Target: the ferredoxin subunit of bifunctional 3-phenylpropionate/cinnamic acid dioxygenase, from Chloroflexota.

Target sequence: MYQKIGHLNDFKNNQIVTYFYDDREILTVKIQDEIFAVDNICSHAEEQLCEGAVIENEIECPRHGARFNLKTGEATEGPALLPIDTFNIKMSDNGDILIES

Starting nanobody, numbered sequentially: DVQLVESGGGLVQPGGSLRLSCAYSGSVSSIRYMDWYRQAPGKERELVAGIARIYSTGADSTNYADSVKGRFTISRDSAKNTVYLQMNSLKPEDTAVYYCNARGYLNRKLRSYWGQGTQVTVSS

Folding the sequences together gives this model.
């Protein structure tokens, strides 16, 4: 089941947008024509990933430089050991961003 | 709130084994990540092992610091609300206070909880 969480217009001036879903803060990142959704908590520290940097297809935590693949959630570099959760996203014809429950 | 209680530490000879337990209670459903850390005297607290439930599958993912990989195993018994650290082939450099950490969301805020620690001493 899919639920609307936002719209493509939210990314007009931002590559990174956050939404709340299921009592979580979801980091959404637009890279070209794709949107990726992951948990906004770094698995290594009490840091919000939305304050970090997007590097190619990865998000880098601002404090210790841990990196996570935005498609798979896997920790790819730095001190993080555990992956972050990923979420299935699709875009409707009218630009709605939908998240699978 | 989440409460964490570590147990299972003690004195053991080099090459020996110990199993640490971290019993968790309270707002259990809010927990996303559980880790074991350790801190030796005069050193910074370091991450040892972690376990997390994958949102999409409900399965656990685990990983370890290089210094303990192959010797330590983290596991979870959800029926007992307990995470374990099985420590084999212990070395003097494993001597430390071991802490359990839990992190997750409660009321849309990131929360981090720590136990009080359990001492592990590896000495002949």
């Amino acid at each position: 089941m899919y639920q609307k969480i936002g719209h493509l217009n939210d990314f007009k001036n931002n590559q990174i947008v956050t939404y709340f879903y299921d009592d979580r803060e979801i980091l959404t990142v637009k890279i070209q024509d794709e949107i990726f959704a992951v948990d906004n908590i770094c698995s290594h520290a009490e840091e919000q990933l939305c304050e970090g940097a997007v590097i190619e297809n990865e998000i880098e935590c601002p404090r210790h430089g841990a990196r996570f693949n935005l498609k798979t959630g896997e920790a790819t570099e730095g001190p993080a050991l555990l992956p972050i959760d990923t979420f299935n996203i699709k875009m409707s014809d009218n630009g709605d961003i939908l998240i699978e429950s | 709130d989440v409460q964490l209680v570590e147990s299972g530490g003690g004195l053991v000879q080099p090459g020996g084994s110990l199993r640490l337990s971290c019993a968790y209670s309270g707002s259990v459903s809010s927990i996303r990540y559980m880790d074991w850390y350790r801190q030796a005297p005069g050193k910074e607290r370091e991450l040892v092992a972690g376990i997390a439930r994958i949102y999409s599958t409900g399965a656990d993912s685990t990983n370890y610091a290089d210094s303990v990989k192959g010797r330590f195993t983290i596991s979870r018994d959800s029926a007992k609300n307990t995470v374990y650290l099985q420590m084999n082939s212990l070395k003097p450099e494993d001597t430390a206070v071991y802490y359990c950490n839990a992190r997750g969301y409660l009321n849309r805020k990131l929360r981090s909880y720590w136990g009080q620690g359990t001492q592990v001493t590896v000495s002949s």

All structures and binding outcomes here come from computation, not measurement.

## Mutant 1: Y55N, R103Y, R108K

The starting nanobody is the first template. Its CDR2 Tyr55 contacts target Asp22, Arg24, Asp85 and Phe87. In CDR3, Arg103 meets target Ser43 and Glu46, and Arg108 rests on target Phe20. The triple swap gives a predicted affinity loss and is dropped. No reliable pose emerges, so the contacts cannot say which swap is responsible.

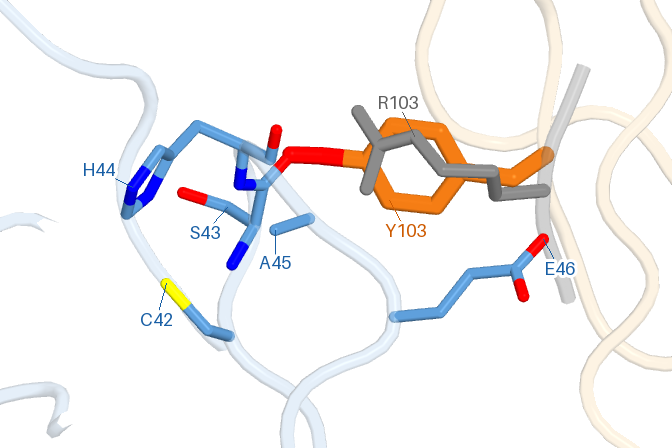
R103Y near target Ser43, His44 and Glu46, with the old side chain gray, the new one orange and target residues blue. In every panel, a dashed line is a polar contact in that particular model; only those that persist from model to model count as bonds in the text.

## Mutant 2: G50Y

CDR2 Gly50 only grazes target Leu81 and Leu82. With G50Y applied, predicted binding is reduced, and the template stays. The complex cannot be modelled reliably; a large ring may be hard to accommodate here without disturbing its neighbours.

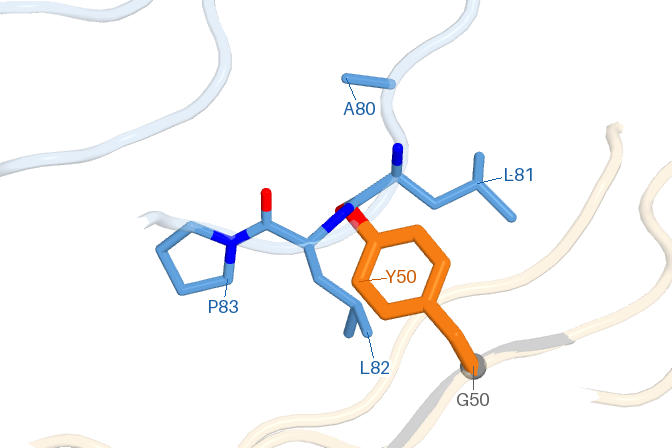
G50Y laid onto the template's pose, near target Leu81, Leu82 and Pro83.

## Mutant 3: D35L

CDR1 Asp35 lightly touches target Ser43 and Leu82. Grafting D35L onto the template improves its modelled grip, and the swap is carried forward.

Leu35 touches the same pair just as lightly, but binder Leu47 now meets target His44, while Arg103 reaches target Ile41 and the His44 backbone. Removing a charge that is costly to bury beside a leucine probably lets the surfaces settle together.

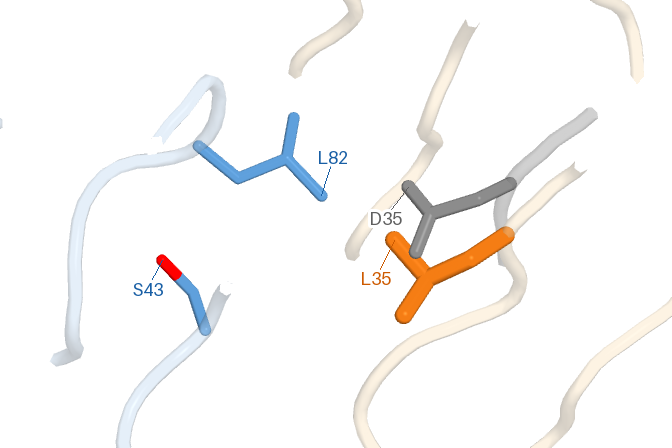
D35L beside target Ser43 and Leu82.

## Mutant 4: S56K

CDR2 Ser56 has no lasting contact with the target. According to the prediction, the S56K mutant binds better than the template, and replaces it.

Lys56 hydrogen-bonds to target Thr86 and Asn88 and lies against Thr86 and Phe87. Its length and terminal amine likely reach partners that serine cannot.

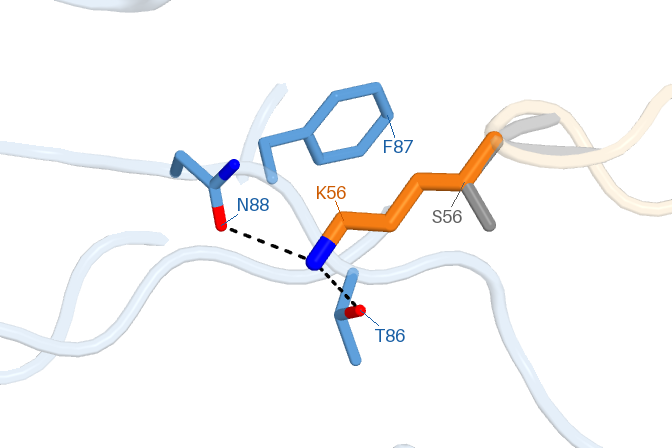
S56K with target Thr86, Phe87 and Asn88.

## Mutant 5: Y55R

Binder Tyr55 lies against target Arg24, Asp85 and Phe87, with a backbone hydrogen bond to Asp85. Y55R gives roughly equal predicted affinity and is not kept.

Arg55 retains the Asp85 and Phe87 contacts and bonds to the target's Thr86 backbone, but brings positive charge close to Arg24. These effects may cancel.

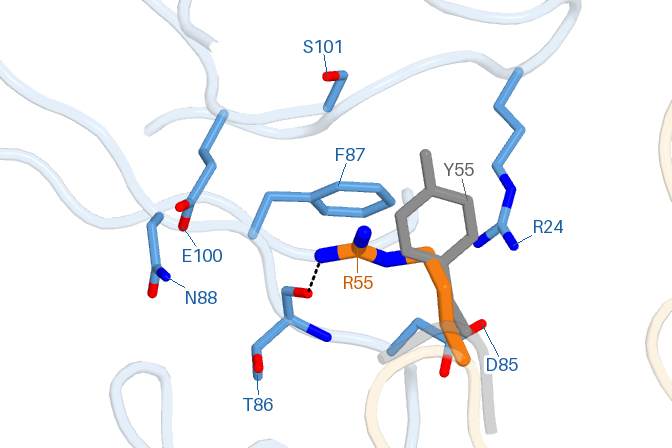
Y55R among target Arg24, Asp85, Thr86 and Phe87.

## Mutant 6: I54L, Y55R, K56R

In CDR2, Ile54 skims target Pro83 and Asp85, Tyr55 covers target Arg24, Asp85 and Phe87, and Lys56 bonds to target Thr86 and Asn88. With all three swaps applied, binding is expected to be reduced, so the template stands.

Leu54 settles on Pro83, while Arg56 keeps Thr86 but loses Asn88 and Phe87. Since Y55R alone is about neutral, the other swaps or their combination with it probably account for the loss.

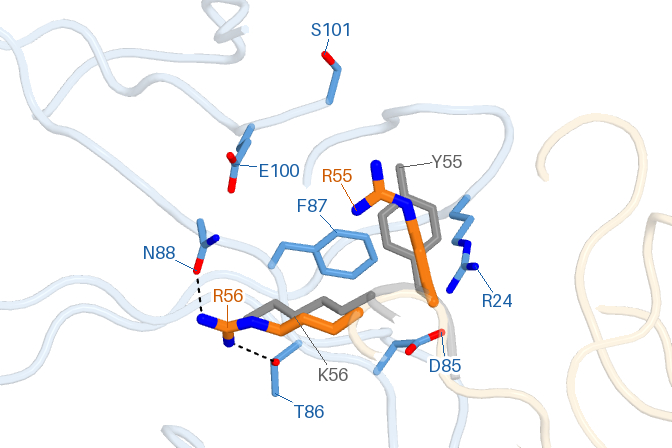
Y55R and K56R near target Arg24 and Asp85 through Asn88.

## Mutant 7: Y55F, K56H, Y105F

Binder Tyr55 and Lys56 hold the target's Asp85 to Asn88 stretch; CDR3 Tyr105 hydrogen-bonds to target Glu25 and leans on Ile41. Grafting these swaps onto the template greatly loosens its predicted grip, and they are discarded.

No dependable pose results. Losing both tyrosine hydroxyls and lysine's reach may remove too many polar interactions at once.

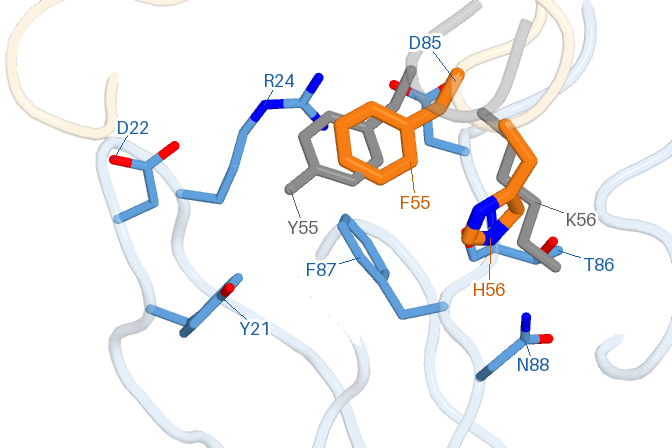
Y55F and K56H near target Asp22, Arg24, Asp85 and Asn88.

## Mutant 8: R32D

CDR1 Arg32 bonds to the target's Asp23 backbone and presses against the like-charged target Arg24. The R32D mutant is predicted to bind about as well as the template, which stays.

Asp32 forms a salt bridge with Arg24 but sits near target Asp39, and binder Tyr105 loses its bond to target Glu25. On this patch of mixed charge, reversal seems to trade one repulsion for another.

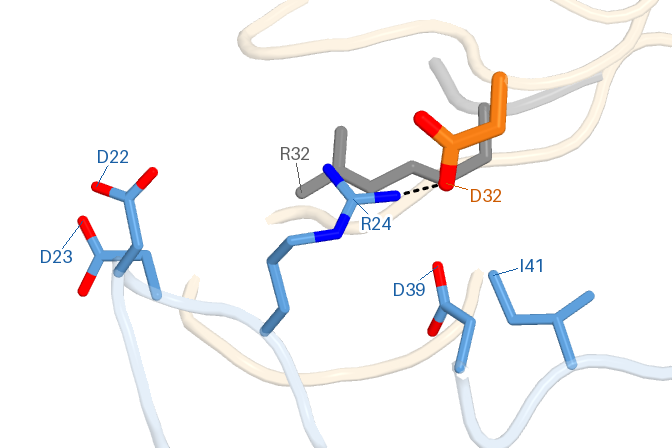
R32D with target Asp23, Arg24 and Asp39.

## Mutant 9: Y33V, Y55E, G104N

CDR1 Tyr33 contacts target Ile41 and Ser43, binder Tyr55 rests on target Arg24, Asp85 and Phe87, and CDR3 Gly104 brushes Ile41. The result is a large predicted affinity loss, and nothing is kept.

The binder has no trustworthy placement. Removing two aromatic rings and putting an acid near Asp85 could both contribute.

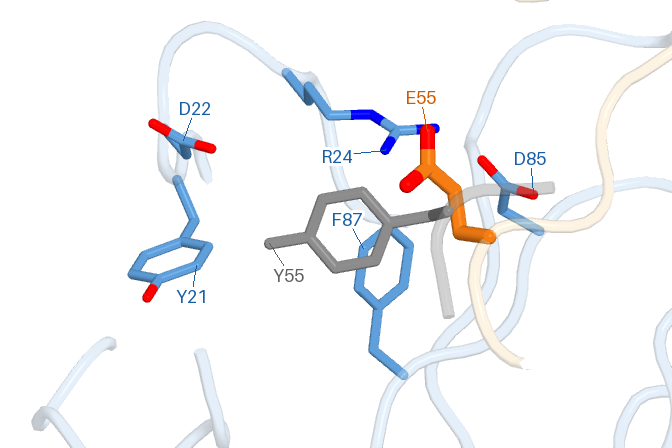
Y55E near target Asp22, Arg24, Asp85 and Phe87.

## Mutant 10: Y33M, L35P, R53S

Binder Tyr33 bonds to the target's Ile41 backbone, while Leu35 grazes target Ser43 and Leu82, and CDR2 Arg53 grazes target Asp85. With these swaps applied, computed binding is sharply reduced, leaving the template in place.

The pose is uncertain. Methionine lacks tyrosine's hydroxyl and proline may distort the backbone, but neither effect is isolated.

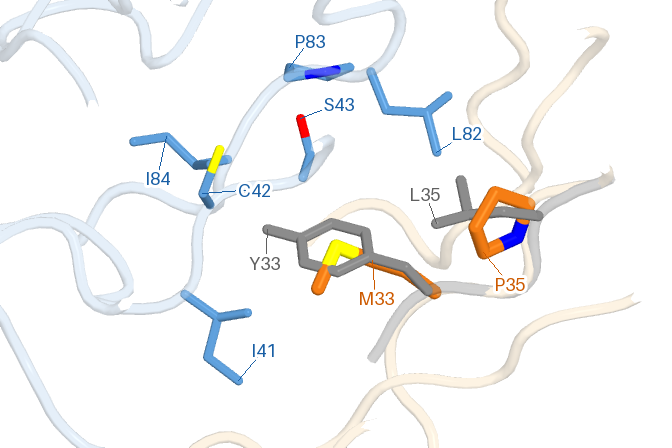
Y33M and L35P laid onto the template's pose, near target Ile41, Ser43 and Leu82.

## Mutant 11: R32K, I54K, R111V

Binder Arg32 still abuts target Arg24, Ile54 skims target Pro83 and Asp85, and CDR3 Arg111 has no stable partner. Grafting the three swaps onto the template improves its predicted grip, and all are carried forward.

Lys32 leaves Arg24 for a salt bridge with Asp85. Lys54 and Val111 only brush target Asp85 and Glu46, respectively. Binder Tyr33 shifts from target Ile41 to Leu82 and Pro83, and binder Ala52 gains Leu82, although framework contacts with target His44 disappear. Turning repulsion into attraction is a plausible cause, but no swap can be credited alone.

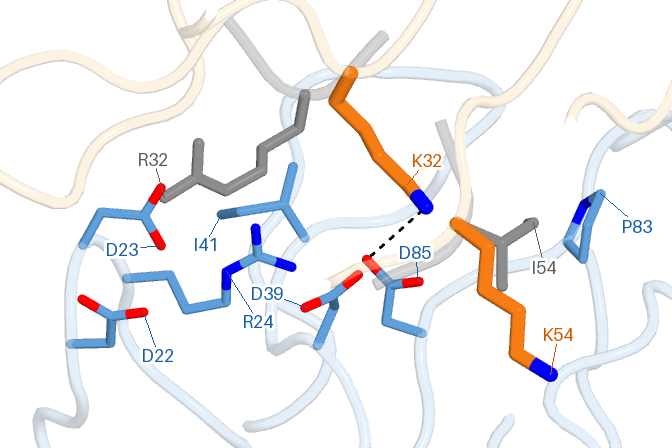
R32K and I54K with target Arg24, Pro83 and Asp85.

## Mutant 12: Y55H

In this template, Tyr55 nestles among target Tyr21, Asp22, Arg24, Asp85 and Phe87, hydrogen-bonding to Asp22. According to the prediction, the Y55H mutant binds far worse, and it is dropped.

His55 keeps only Asp85 and Phe87. The smaller ring apparently cannot span both sides of the site, and a new salt bridge from binder Lys54 to target Glu74 does not compensate.

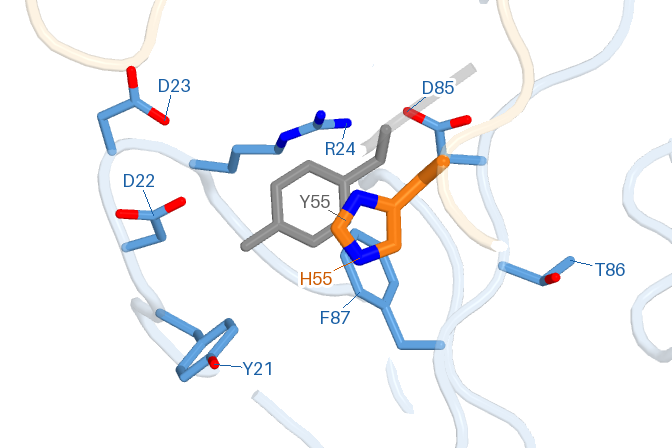
Y55H among target Tyr21, Asp22, Arg24, Asp85 and Phe87.

## Mutant 13: Y33V, Y105F, R108S

Binder Tyr33 engages target Ser43, Leu82 and Pro83. CDR3 Tyr105 and Arg108 cover target Asp23 and Arg24, with Arg108 also on target Phe20. The swaps bring a steep loss of predicted affinity and are set aside.

No convincing complex forms in the model. Shortening residues 33 and 108 may strip contact from separate patches together.

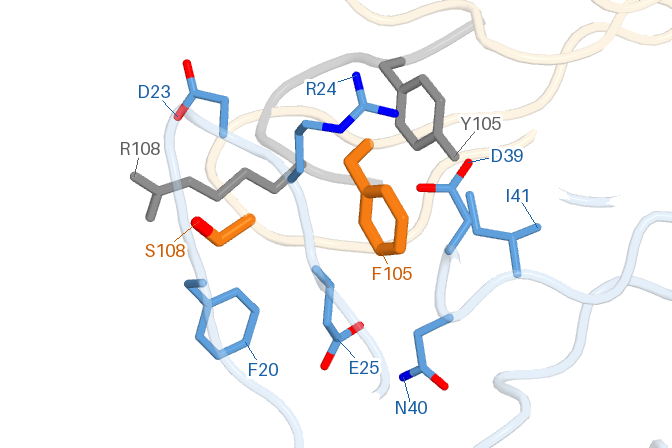
Y105F and R108S near target Phe20, Asp23 and Arg24.

## Mutant 14: R108I

Binder Arg108 stretches across target Phe20, Asp23 and Arg24. With R108I applied, modelled binding is reduced, so arginine stays.

Ile108 retains Phe20 and Asp23 but misses Arg24, and binder Tyr55 loses target Tyr21. A shorter, branched side chain probably covers this partly polar surface less well.

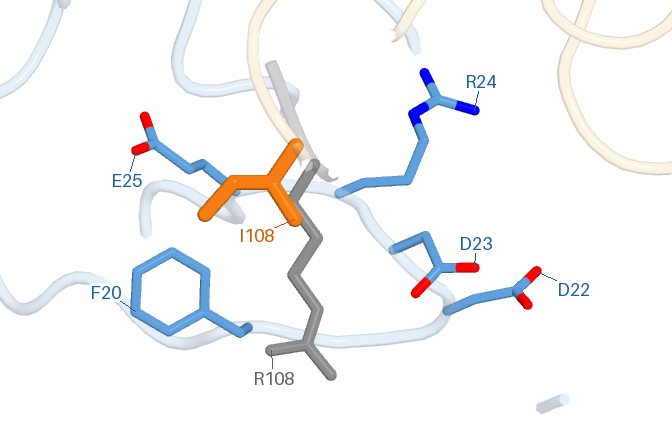
R108I with target Phe20, Asp23 and Arg24.

## Mutant 15: R53K, Y55K, K56H

Binder Tyr55 spans the target's Tyr21 and Asp85 regions. Binder Arg53 skims Asp85, and Lys56 now only brushes target Ser101. Grafting these swaps onto the template severely loosens its computed grip, and none is adopted.

Lys55 touches only target Asp85 and Phe87, while Lys53 and His56 make little or no contact. The resemblance to Y55H points toward position 55, without clearing the other swaps.

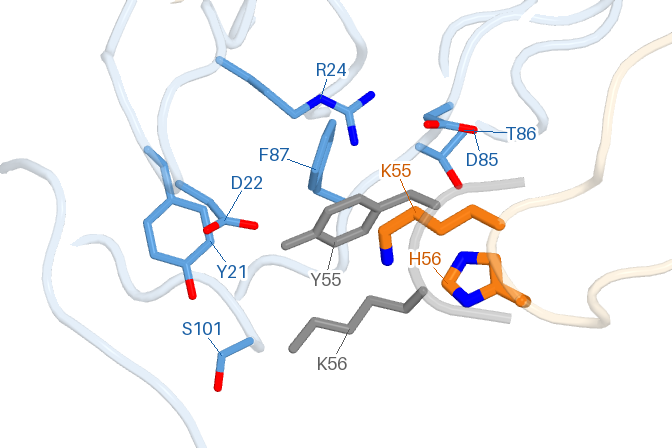
Y55K and K56H near target Tyr21, Asp22, Asp85 and Phe87.

## Mutant 16: L35Y, R103S, L110Y

Binder Leu35 grazes target Leu82, Arg103 bonds to the target's Ser43 and His44 backbone, and CDR3 Leu110 rests on target Ile41. The prediction puts this mutant about level with the template, which is retained.

Ser103 gives up those bonds, but Tyr35 bonds to the Ser43 backbone and lies against Leu82, and Tyr110 covers target Ile41 and Glu46. The tyrosines may repay what removing arginine costs.

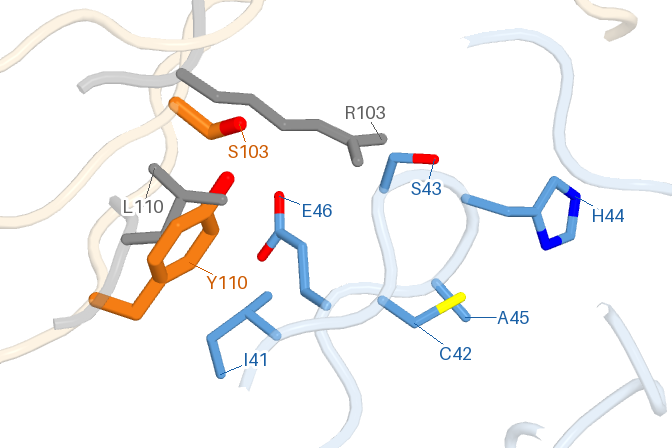
R103S and L110Y with target Ile41, Ser43, His44 and Glu46.

## Mutant 17: G50Y, R108K, S112K

Binder Gly50 skims target Leu82, Arg108 covers target Phe20, Asp23 and Arg24, and CDR3 Ser112 hydrogen-bonds to target Glu46. The combination gives a large predicted affinity loss and is discarded.

Tyr50 finds contacts with target Leu81 through Pro83, but Lys108 loses Arg24 and Lys112 loses the Glu46 bonds. Binder Ala52 and Tyr55 also shed contacts, so the losses likely outweigh the added ring.

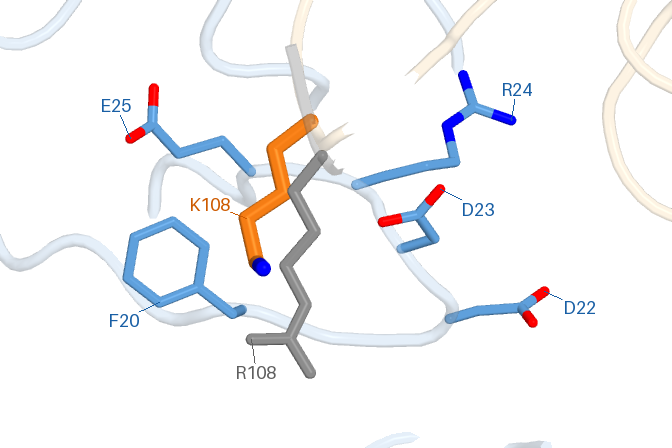
R108K near target Phe20, Asp23 and Arg24.

## Mutant 18: K32F

Binder Lys32 forms the salt bridge with target Asp85. With K32F applied, predicted binding is greatly reduced, and lysine stays.

Phe32 lies against target Arg24 instead, and contacts rearrange elsewhere, including loss of binder Ser112's backbone bond to target Glu46. This single swap suggests that the charge pair helps hold the template's pose.

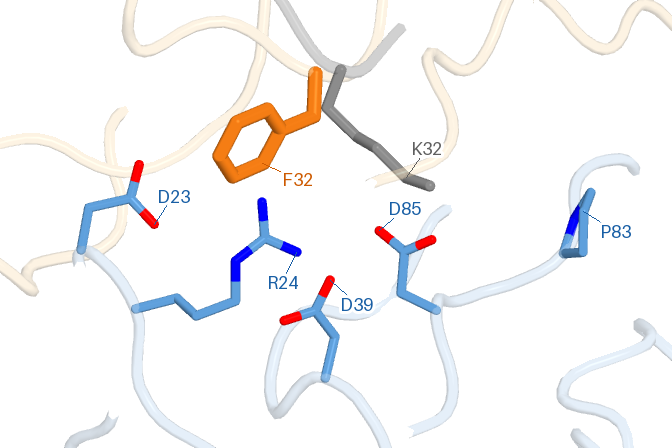
K32F with target Arg24, Asp39 and Asp85.

## Mutant 19: Y33T, L110E, S112Y

Binder Tyr33 contacts target Ser43, Leu82 and Pro83, Leu110 sits on target Ile41, and Ser112 bonds to target Glu46. Grafting these swaps onto the template leaves its modelled grip far looser, and they are dropped.

Thr33 scarcely reaches Leu82, Glu110 bonds to target Gln48 but approaches target Glu25, and Tyr112 touches Glu46 without hydrogen bonds. Lost packing, repulsion and missing bonds may all contribute.

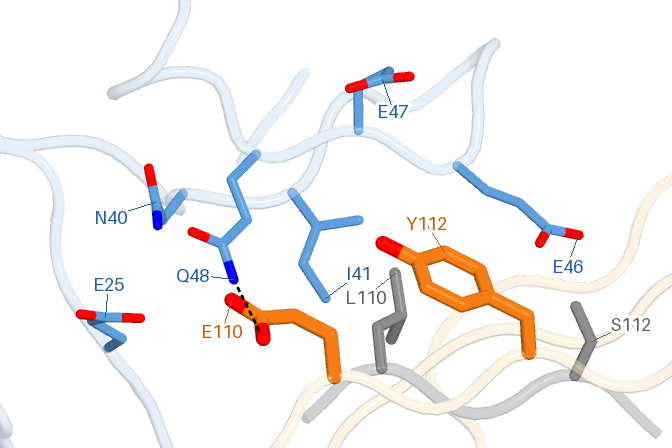
L110E and S112Y near target Glu25, Ile41, Glu46 and Gln48.

## Final design

Mutant 11 is the best overall, carrying R32K, D35L, I54K, S56K and R111V. It is predicted to bind far better than the starting nanobody, with a confidently modelled interface.

Final sequence: DVQLVESGGGLVQPGGSLRLSCAYSGSVSSIKYMLWYRQAPGKERELVAGIARKYKTGADSTNYADSVKGRFTISRDSAKNTVYLQMNSLKPEDTAVYYCNARGYLNRKLVSYWGQGTQVTVSS

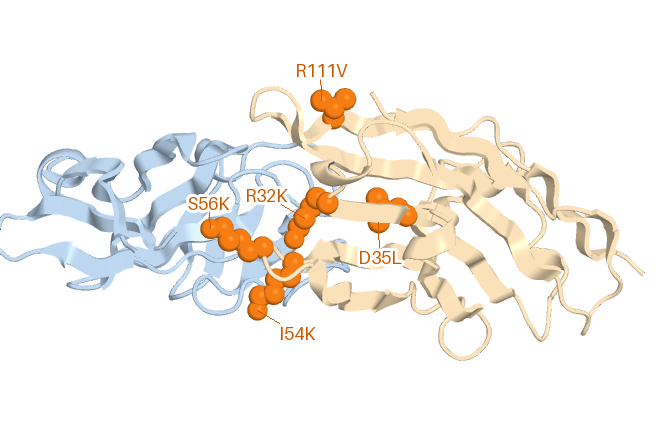
The whole final complex, with the target pale blue, the binder pale orange and side chains that differ from the start as orange spheres.

## What this target wants

The predictions favor a binder that links the target's Phe20 to Arg24 segment with its Leu81 to Phe87 stretch, while holding the Ile41 to Glu46 loop. Binder Tyr55 bridges the first two, although arginine is tolerated there in an earlier template. Lys32 pairs with target Asp85, and a long Arg108 reaches from target Phe20 to Arg24. Leucine is favored over aspartate at binder position 35, and lysine over serine at 56, though Lys56's hydrogen bonds do not persist in the final pose.

Binder Tyr33, Leu47, Ala52, Ser61 and Asn63 cover target Leu81 to Pro83. On the target's Ile41 loop, binder Arg103 and Ser112 supply hydrogen bonds and Leu110 supplies hydrophobic contact. None of these is tested alone, so their requirements are less certain.

The predictions disfavor histidine at 55, phenylalanine at 32, isoleucine at 108 and tyrosine at 50, and every combination that replaces Tyr33 fares far worse. Because the target's Arg24 sits among acidic residues, they favor charges that reach a partner without approaching a like charge.